# Designing a two-helix minibinder against a DndE family protein

A phenylalanine on one helix of the target is the natural place to start reading this interface. In the starting model, four of the binder's side chains, three phenylalanines and a leucine, pressed against that one aromatic ring. Around it lay a mixed surface: greasy patches, several acidic residues and a few basic ones.

The target is a DndE family protein from a bacterium. All structures and outcomes here were computed; none has been tested at the bench.

Target sequence: MNYLPNEIVLSVKTTHKFSYIKQKVGITPNIMARIAILKALELDLKPSNLETPESLNQKIPRDIAFGDYSDIFNFGIKEYIDNHSYTGDITELITNLIETGSYKIGNFKKYQDLETSL

Starting binder sequence: MKLRKIFFRIAARAIVLGEAIELLKKKVKKDDKSYREFIERKKEVYEEIKKELKSELKYFKELREKE

Predicted complex (target, then binder):
């Protein structure tokens, strides 16, 4: 069963951060979104403890966002929903997971900074 | 569950490793044999981690269906 929405949405703050990382390092926002989601799932915070954005911006289609890893992300989102009895909008959930995980990534200027932060 | 946390951490590291390989391929001169061998070894590690993640994902799916 596919729990992944047709697109994911980044906040203005996260869009800016991932654009900065792309400019400095070359890693694209869809890859950074994957990393942020996985970091947030690792934390396993209650829905009420996830960071929520003030405003929304960039949209990334599902296939670009998840690439060849759709099964991993579908599993992770399903597990989160079941584990926390989440009943809200899944697109909103993923936005909040990305916002939360992006705090753990930081504003790095070179690839090595990302590797050591994981 | 600690095993799920480890799984997501390893998945994040695998995605980062895959991207590192792609970035290095763009920056490496074609004639640098030792660097090419280094990249190839990283690709081997990456492919092995991907196989392990697929196997672990199947395992976790089976555990959840039994509950």
């Amino acid at each position: 069963m596919n729990y992944l929405p047709n697109e994911i949405v980044l906040s203005v703050k996260t869009t800016h951060k991932f654009s900065y990382i792309k400019q400095k390092v070359g890693i694209t926002p869809n890859i950074m979104a994957r990393i942020a989601i996985l970091k947030a799932l690792e934390l396993d915070l209650k829905p009420s403890n996830l960071e929520t954005p003030e405003s929304l911006n960039q949209k990334i289609p599902r296939d670009i966002a998840f690439g060849d890893y759709s099964d991993i992300f579908n599993f992770g989102i399903k597990e989160y929903i079941d584990n926390h009895s989440y009943t809200g909008d899944i697109t909103e959930l993923i936005t909040n997971l990305i916002e939360t995980g992006s705090y753990k990534i930081g504003n790095f200027k070179k690839y090595q900074d990302l590797e050591t932060s994981l | 569950m600690k095993l799920r946390k480890i799984f997501f951490r390893i998945a994040a590291r695998a995605i980062v490793l895959g991207e590192a390989i792609e970035l290095l391929k763009k920056k490496v001169k074609k004639d640098d044999k030792s660097y090419r061998e280094f990249i190839e070894r990283k690709k081997e590690v990456y492919e092995e981690i991907k196989k392990e993640l697929k196997s672990e994902l199947k395992y976790f799916k089976e555990l959840r269906e039994k509950e």

The phenylalanine is the target's F75. The binder's F7, F8, L57 and F60 packed on it. Helix 1 of the binder supplied most of the contacts, from R4 to L23, and helix 2 added others between Y46 and R64. Each mutant below is compared with the parent sequence, meaning the best design up to that point.

## A11M

The A11M mutant was predicted to be a far looser binder than the parent sequence. A11 sits on helix 1, where its small side chain packed on the target's L38. With methionine there, the model settled on no reliable placement for the binder. The likely reason is size: a longer side chain may not fit where the helix runs close to L38.

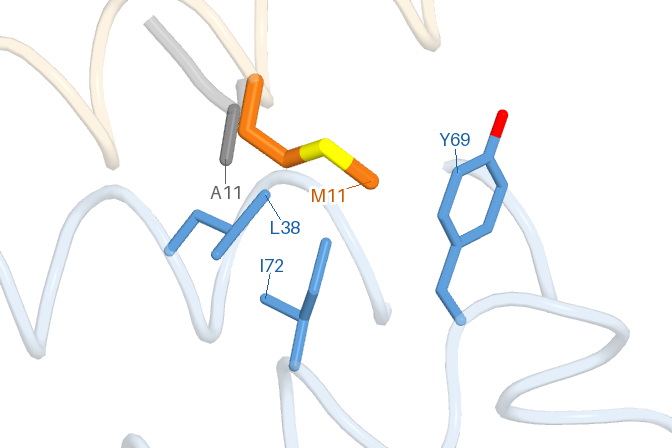
A11M in close-up, with the old side chain gray, the new one orange and the target's L38, Y69 and I72 blue. In every panel, a dashed line is a polar contact in that particular model; a bond that most other predictions lack is treated as absent in the text.

## F8Y/K54F

For the F8Y/K54F mutant, the interface with the target was predicted to bind far better. On helix 1, F8 had packed on the target's L41, E42, F75 and G76; Y8 kept all of these but F75. On helix 2, K54 had no steady partner, while F54 packed on the target's Y69 and I72. The binder's K50 also gained a salt bridge with D68. An aromatic side chain plausibly suits the Y69 and I72 surface better than a lysine does, but the two substitutions were not separated. Both were carried forward.

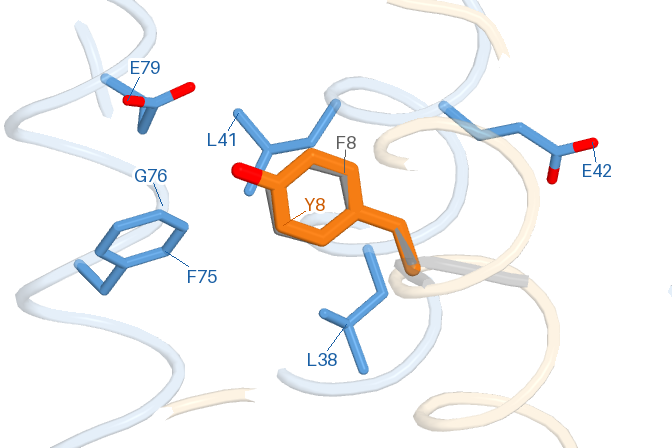
F8Y in close-up, with the target's L38, L41, E42, F75, G76 and E79.

## A12W/K61Y

The A12W/K61Y mutant was expected to bind the target worse than the parent sequence. A12, on helix 1, had packed on the target's L38 and L118. W12 reached further, adding I35, K39 and a hydrogen bond to E42. Y61, on helix 2, still packed on F75, as K61 had. Elsewhere, the binder's R13 lost its hydrogen bond to the backbone of L118, and V16 lost its contacts with Y111. Perhaps the bulky tryptophan displaced its neighbors, though K61Y may have contributed. The parent stayed unchanged.

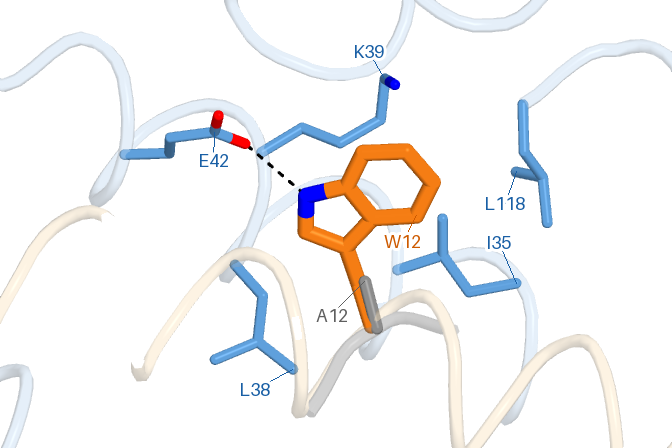
A12W in close-up, with the target's I35, L38, K39, E42 and L118.

## R64E

With R64E, the binder was predicted to hold the target about as firmly as before. R64, near the end of helix 2, had made salt bridges with the target's E79 and D82 while lying close to the like-charged K78. E64 reversed the pattern: it paired with K78 and sat near the like-charged D82. Because this patch carries both signs of charge, one pairing may have made up for the other. The substitution was not carried forward.

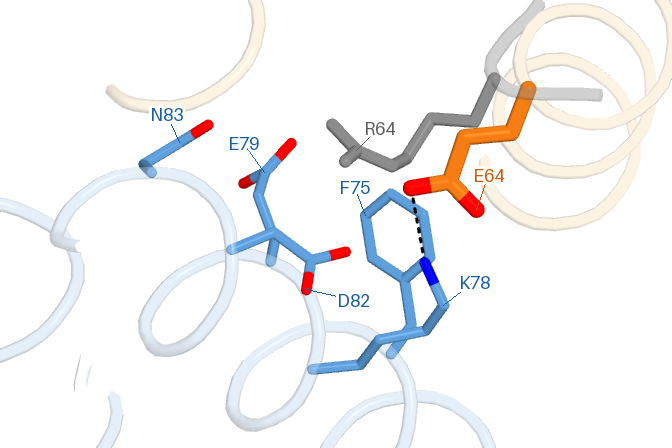
R64E in close-up, with the target's F75, K78, E79, D82 and N83.

## E19I/L57R/R64E

Carrying E19I/L57R/R64E, the binder was predicted to form a far weaker interaction with the target than the parent sequence did. E19, on helix 1, had packed on the target's I27 and I31; L57, on helix 2, on D71, I72 and F75; R64 had its salt bridges with E79 and D82. The mutant gave no dependable pose, so its new contacts cannot be read. R64E alone had been roughly neutral, which shifts suspicion to the other two substitutions. A charged arginine in place of L57 would plausibly suit I72 and F75 poorly, but E19I remains a possible cause.

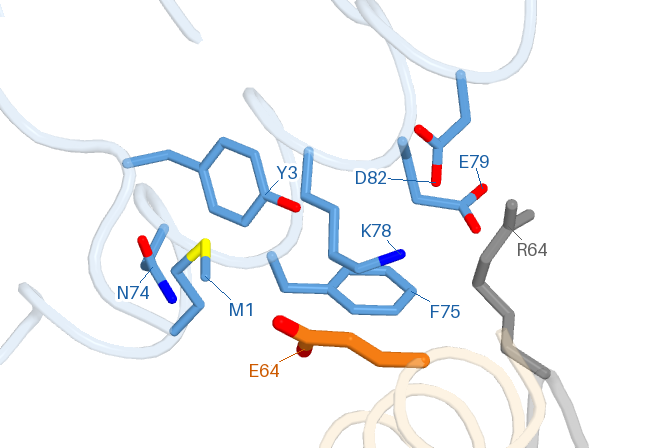
R64E from this mutant, laid onto the earlier design's pose, with target residues including F75, K78, E79 and D82.

## M1F/L23M/L57Q

M1F/L23M/L57Q was predicted to render the binder far less potent at binding the target. F1, in the leading loop, gained a backbone hydrogen bond to the target's N83. M23, on helix 1, made only slight contact with V25 and I27, much as L23 had. Q57, on helix 2, kept F75 but lost D71 and I72. The binder's R13 and K50 also lost their polar contacts with L118 and D68. Polar glutamine is probably a poorer match than leucine for this greasy patch, though the three substitutions cannot be told apart.

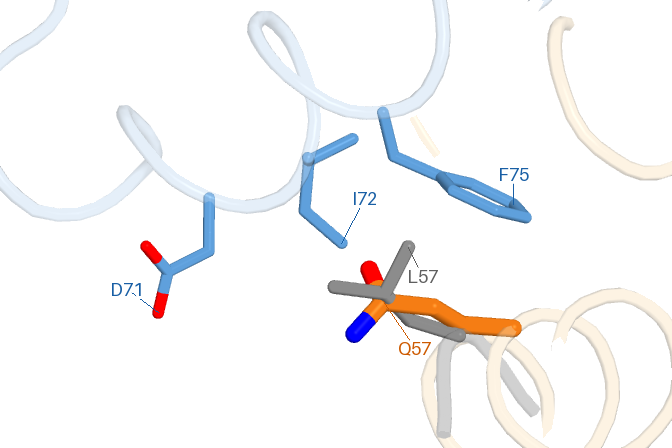
L57Q in close-up, with the target's D71, I72 and F75.

## I15N

The I15N mutant was predicted to be a tighter binder than the parent sequence. I15, on helix 1, had packed on the target's R34, Y69 and F73. N15 kept Y69 and made a hydrogen bond to R34. The binder's E19, one turn along, gained hydrogen bonds to the side chain and backbone of T28, while V16 lost L118. A polar side chain probably suits the space beside an arginine better than a purely greasy one. I15N joined the parent sequence.

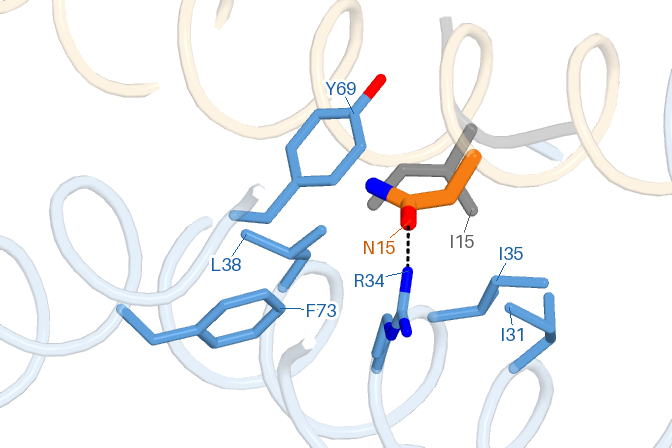
I15N in close-up, with the target's I31, R34, I35, L38, Y69 and F73.

## K5Q/A20V/F60L

For the K5Q/A20V/F60L mutant, the interface was predicted to bind better. The listed partners of the three positions stayed the same: Q5 on the target's E42 and V20 on Y111, both from helix 1, and L60 on F75 from helix 2. V16 lost its packing on Y111. These contacts do not explain the gain, and no single substitution can claim it. All three were carried forward.

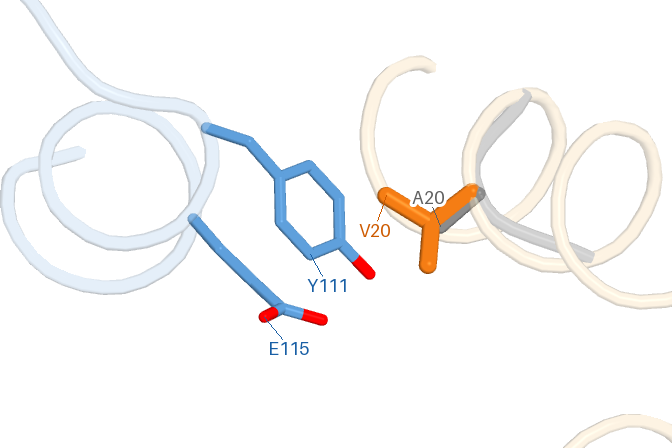
A20V in close-up, with the target's Y111 and E115.

## R4A/R9V/L23I

The R4A/R9V/L23I mutant was expected to bind the target far worse. All three positions lie on helix 1. R4 had a salt bridge with the target's E79, R9 had one with E42, and L23 packed on G26. No trustworthy pose emerged for the mutant. Alanine and valine carry no charge, so both salt bridges became impossible, which is a reasonable explanation for the loss, although the substitutions came together. The parent was retained.

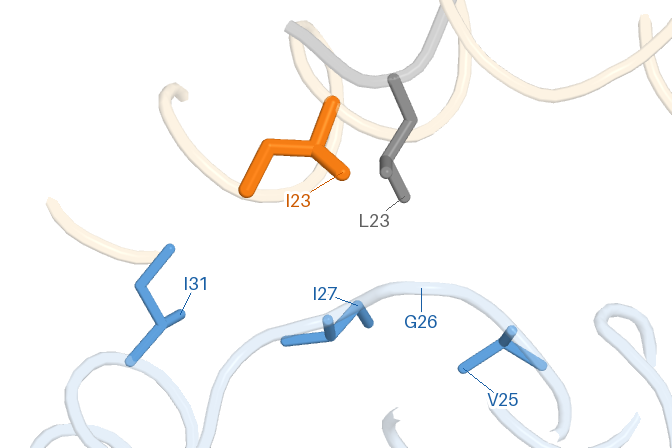
L23I in close-up, with the target's V25, G26, I27 and I31.

## R4N/F54Y/R64Q

With R4N/F54Y/R64Q, the binder was predicted to hold the target less firmly. N4 replaced a salt bridge to the target's E79 with a hydrogen bond. On helix 2, Y54 gained a hydrogen bond to the backbone of D68 and kept I72, but lost its packing on Y69. Q64 packed on F75 and gave up the salt bridges with E79 and D82. Losing charge at two positions that faced acidic residues may account for the drop, but the share of each is unknown.

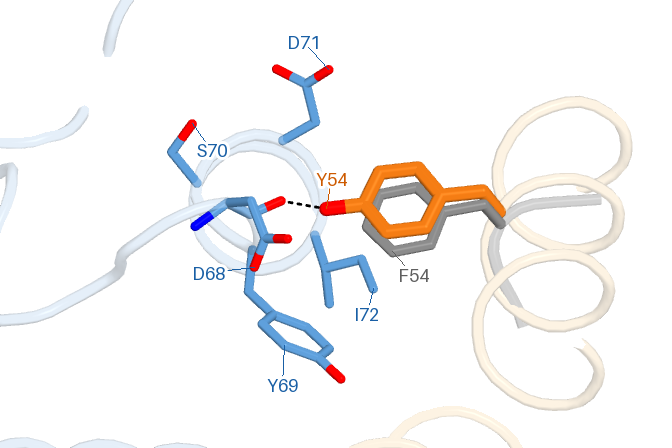
F54Y in close-up, with the target's D68, Y69, S70, D71 and I72.

## R13M/E19R/L23F

Carrying R13M/E19R/L23F, the binder was predicted to form a far weaker interaction than the parent. On helix 1, R13 had made a hydrogen bond to the backbone of the target's L118, E19 had bonded to T28, and L23 had packed on G26. The model found no convincing arrangement for the mutant. Methionine cannot replace the hydrogen bond made by R13, which may be part of the reason; the other two changes remain tangled with it.

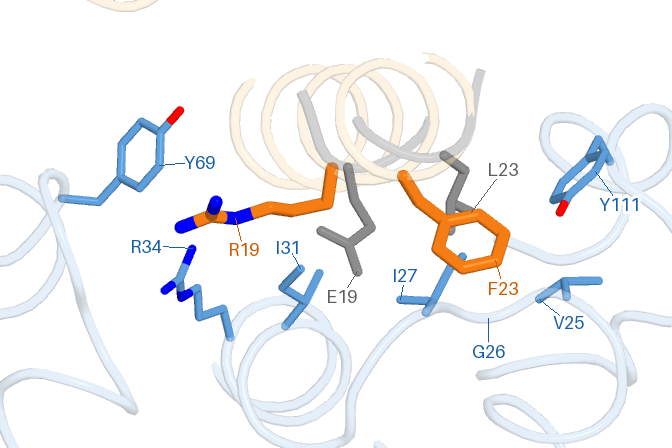
E19R and L23F in close-up, with the target's V25, G26, I27, I31, R34, Y69 and Y111.

## L23I

L23I was predicted to leave the binder neither more nor less potent at binding the target. L23, near the end of helix 1, had packed on the target's G26; I23 packed on G26 and I27. Leucine and isoleucine are alike in size and greasiness, which fits the level result. The parent kept its leucine.

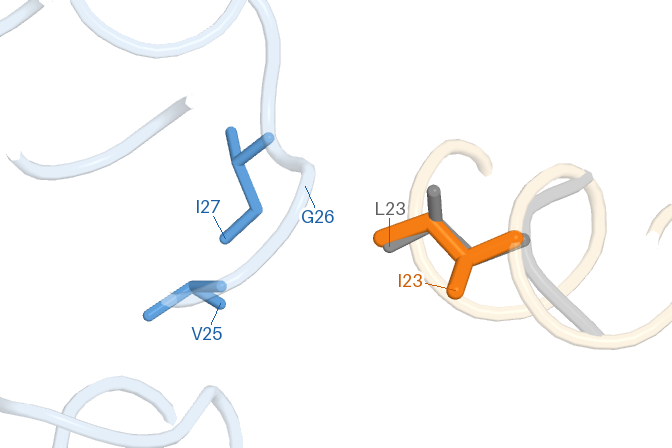
L23I in close-up, with the target's V25, G26 and I27.

## F7M/A14Y

The F7M/A14Y mutant was predicted to be a far looser binder than the parent. On helix 1, M7 packed on the target's F75 instead of I72, and Y14 gained packing and a hydrogen bond with Y69, which A14 had scarcely met. Yet R4 exchanged its salt bridge with E79 for one with D44, N15 lost its packing on R34, and E19 lost its bond to the T28 side chain. The large tyrosine may have disturbed its surroundings, but F7M could share the blame.

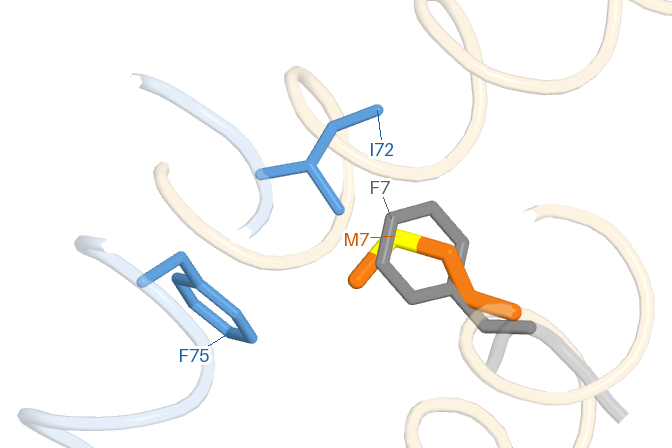
F7M in close-up, with the target's I72 and F75.

## R13K/L23I

For the R13K/L23I mutant, the interface was predicted to bind far worse, with no reliable pose. R13 had packed on the target's L118 and hydrogen-bonded to its backbone. Since L23I alone had been neutral, R13K is the likelier cause. Lysine keeps the positive charge, so charge alone was apparently not enough at this position.

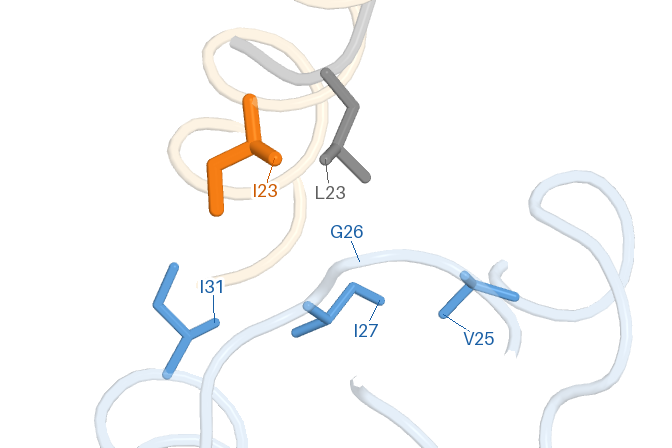
L23I in close-up, with the target's V25, G26, I27 and I31.

## L53A/E56T

The L53A/E56T mutant was predicted to bind the target about as well as the parent. L53, on helix 2, had packed on the target's Y69 and I72; A53 only grazed I72. Position 56 had no steady partner before or after. Meanwhile, the binder's F7 gained F75, Y8 gained L38 and A11 gained I72, which may have offset the smaller side chain. Neither substitution was kept.

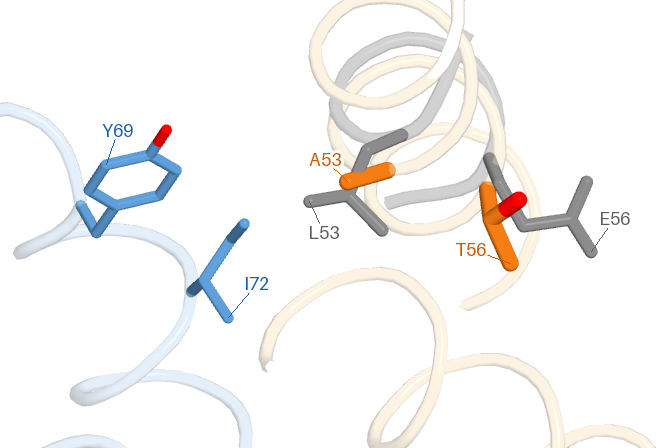
L53A and E56T in close-up, with the target's Y69 and I72.

## K50M

With K50M, the binder was predicted to hold the target less firmly. K50, on helix 2, had paired with the target's D68 and packed on Y69. M50 kept only the packing. E19 also lost its hydrogen bond to the T28 side chain, and F54 lost Y69. The missing salt bridge is the simplest explanation, since methionine has no charge to offer D68.

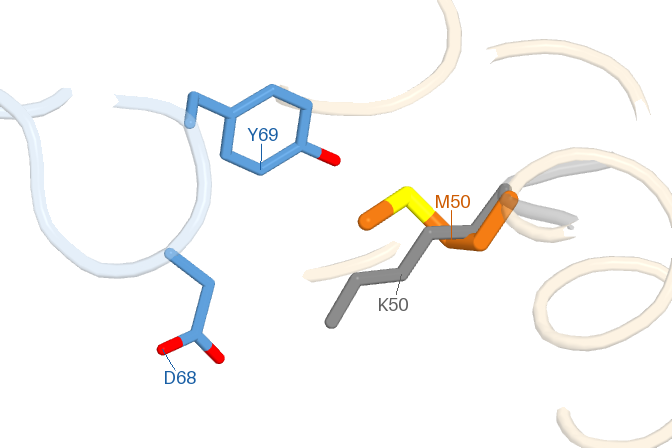
K50M in close-up, with the target's D68 and Y69.

## The final design

The best design overall was the parent that entered this last comparison. It carries K5Q, F8Y, I15N, A20V, K54F and F60L, and is predicted to bind far better than the starting sequence.

Final binder sequence: MKLRQIFYRIAARANVLGEVIELLKKKVKKDDKSYREFIERKKEVYEEIKKELFSELKYLKELREKE

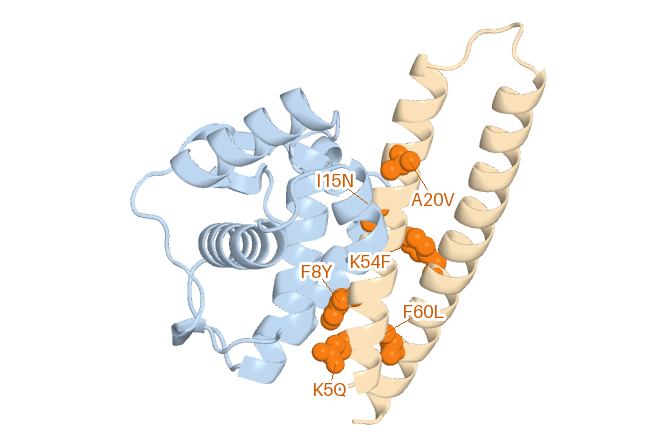
The whole final complex, with the target pale blue, the binder pale orange and the side chains that differ from the start shown as orange spheres.

## What this target wants from a binder

The predictions favor a small residue where helix 1 passes the target's L38. Methionine at position 11 was costly by itself, and tryptophan at position 12 came with a loss in a pair.

They favor basic side chains opposite acidic ones. K50 facing D68 has the clearest support. R4 facing E79 and R9 facing E42 look valuable, but were changed only in groups. R13 appears to need to stay arginine, for its bond to the L118 backbone. Position 64 is more forgiving: glutamate was tolerated there, while glutamine was tried only within a losing group.

Asparagine at position 15 suits R34 and Y69. E19 is best left alone, given its bonds to T28, though its own weight was never isolated.

On helix 2, the predictions favor greasy side chains facing I72, F75 and Y69: leucine at 57, phenylalanine at 54 and leucine at 60. Both polar replacements at 57 sat in failing groups. Positions 23 and 53 leave some room, since isoleucine at 23 was neutral and alanine at 53 was tolerated alongside E56T.

Above all, avoid bulk against L38, and avoid removing charges that already have a partner.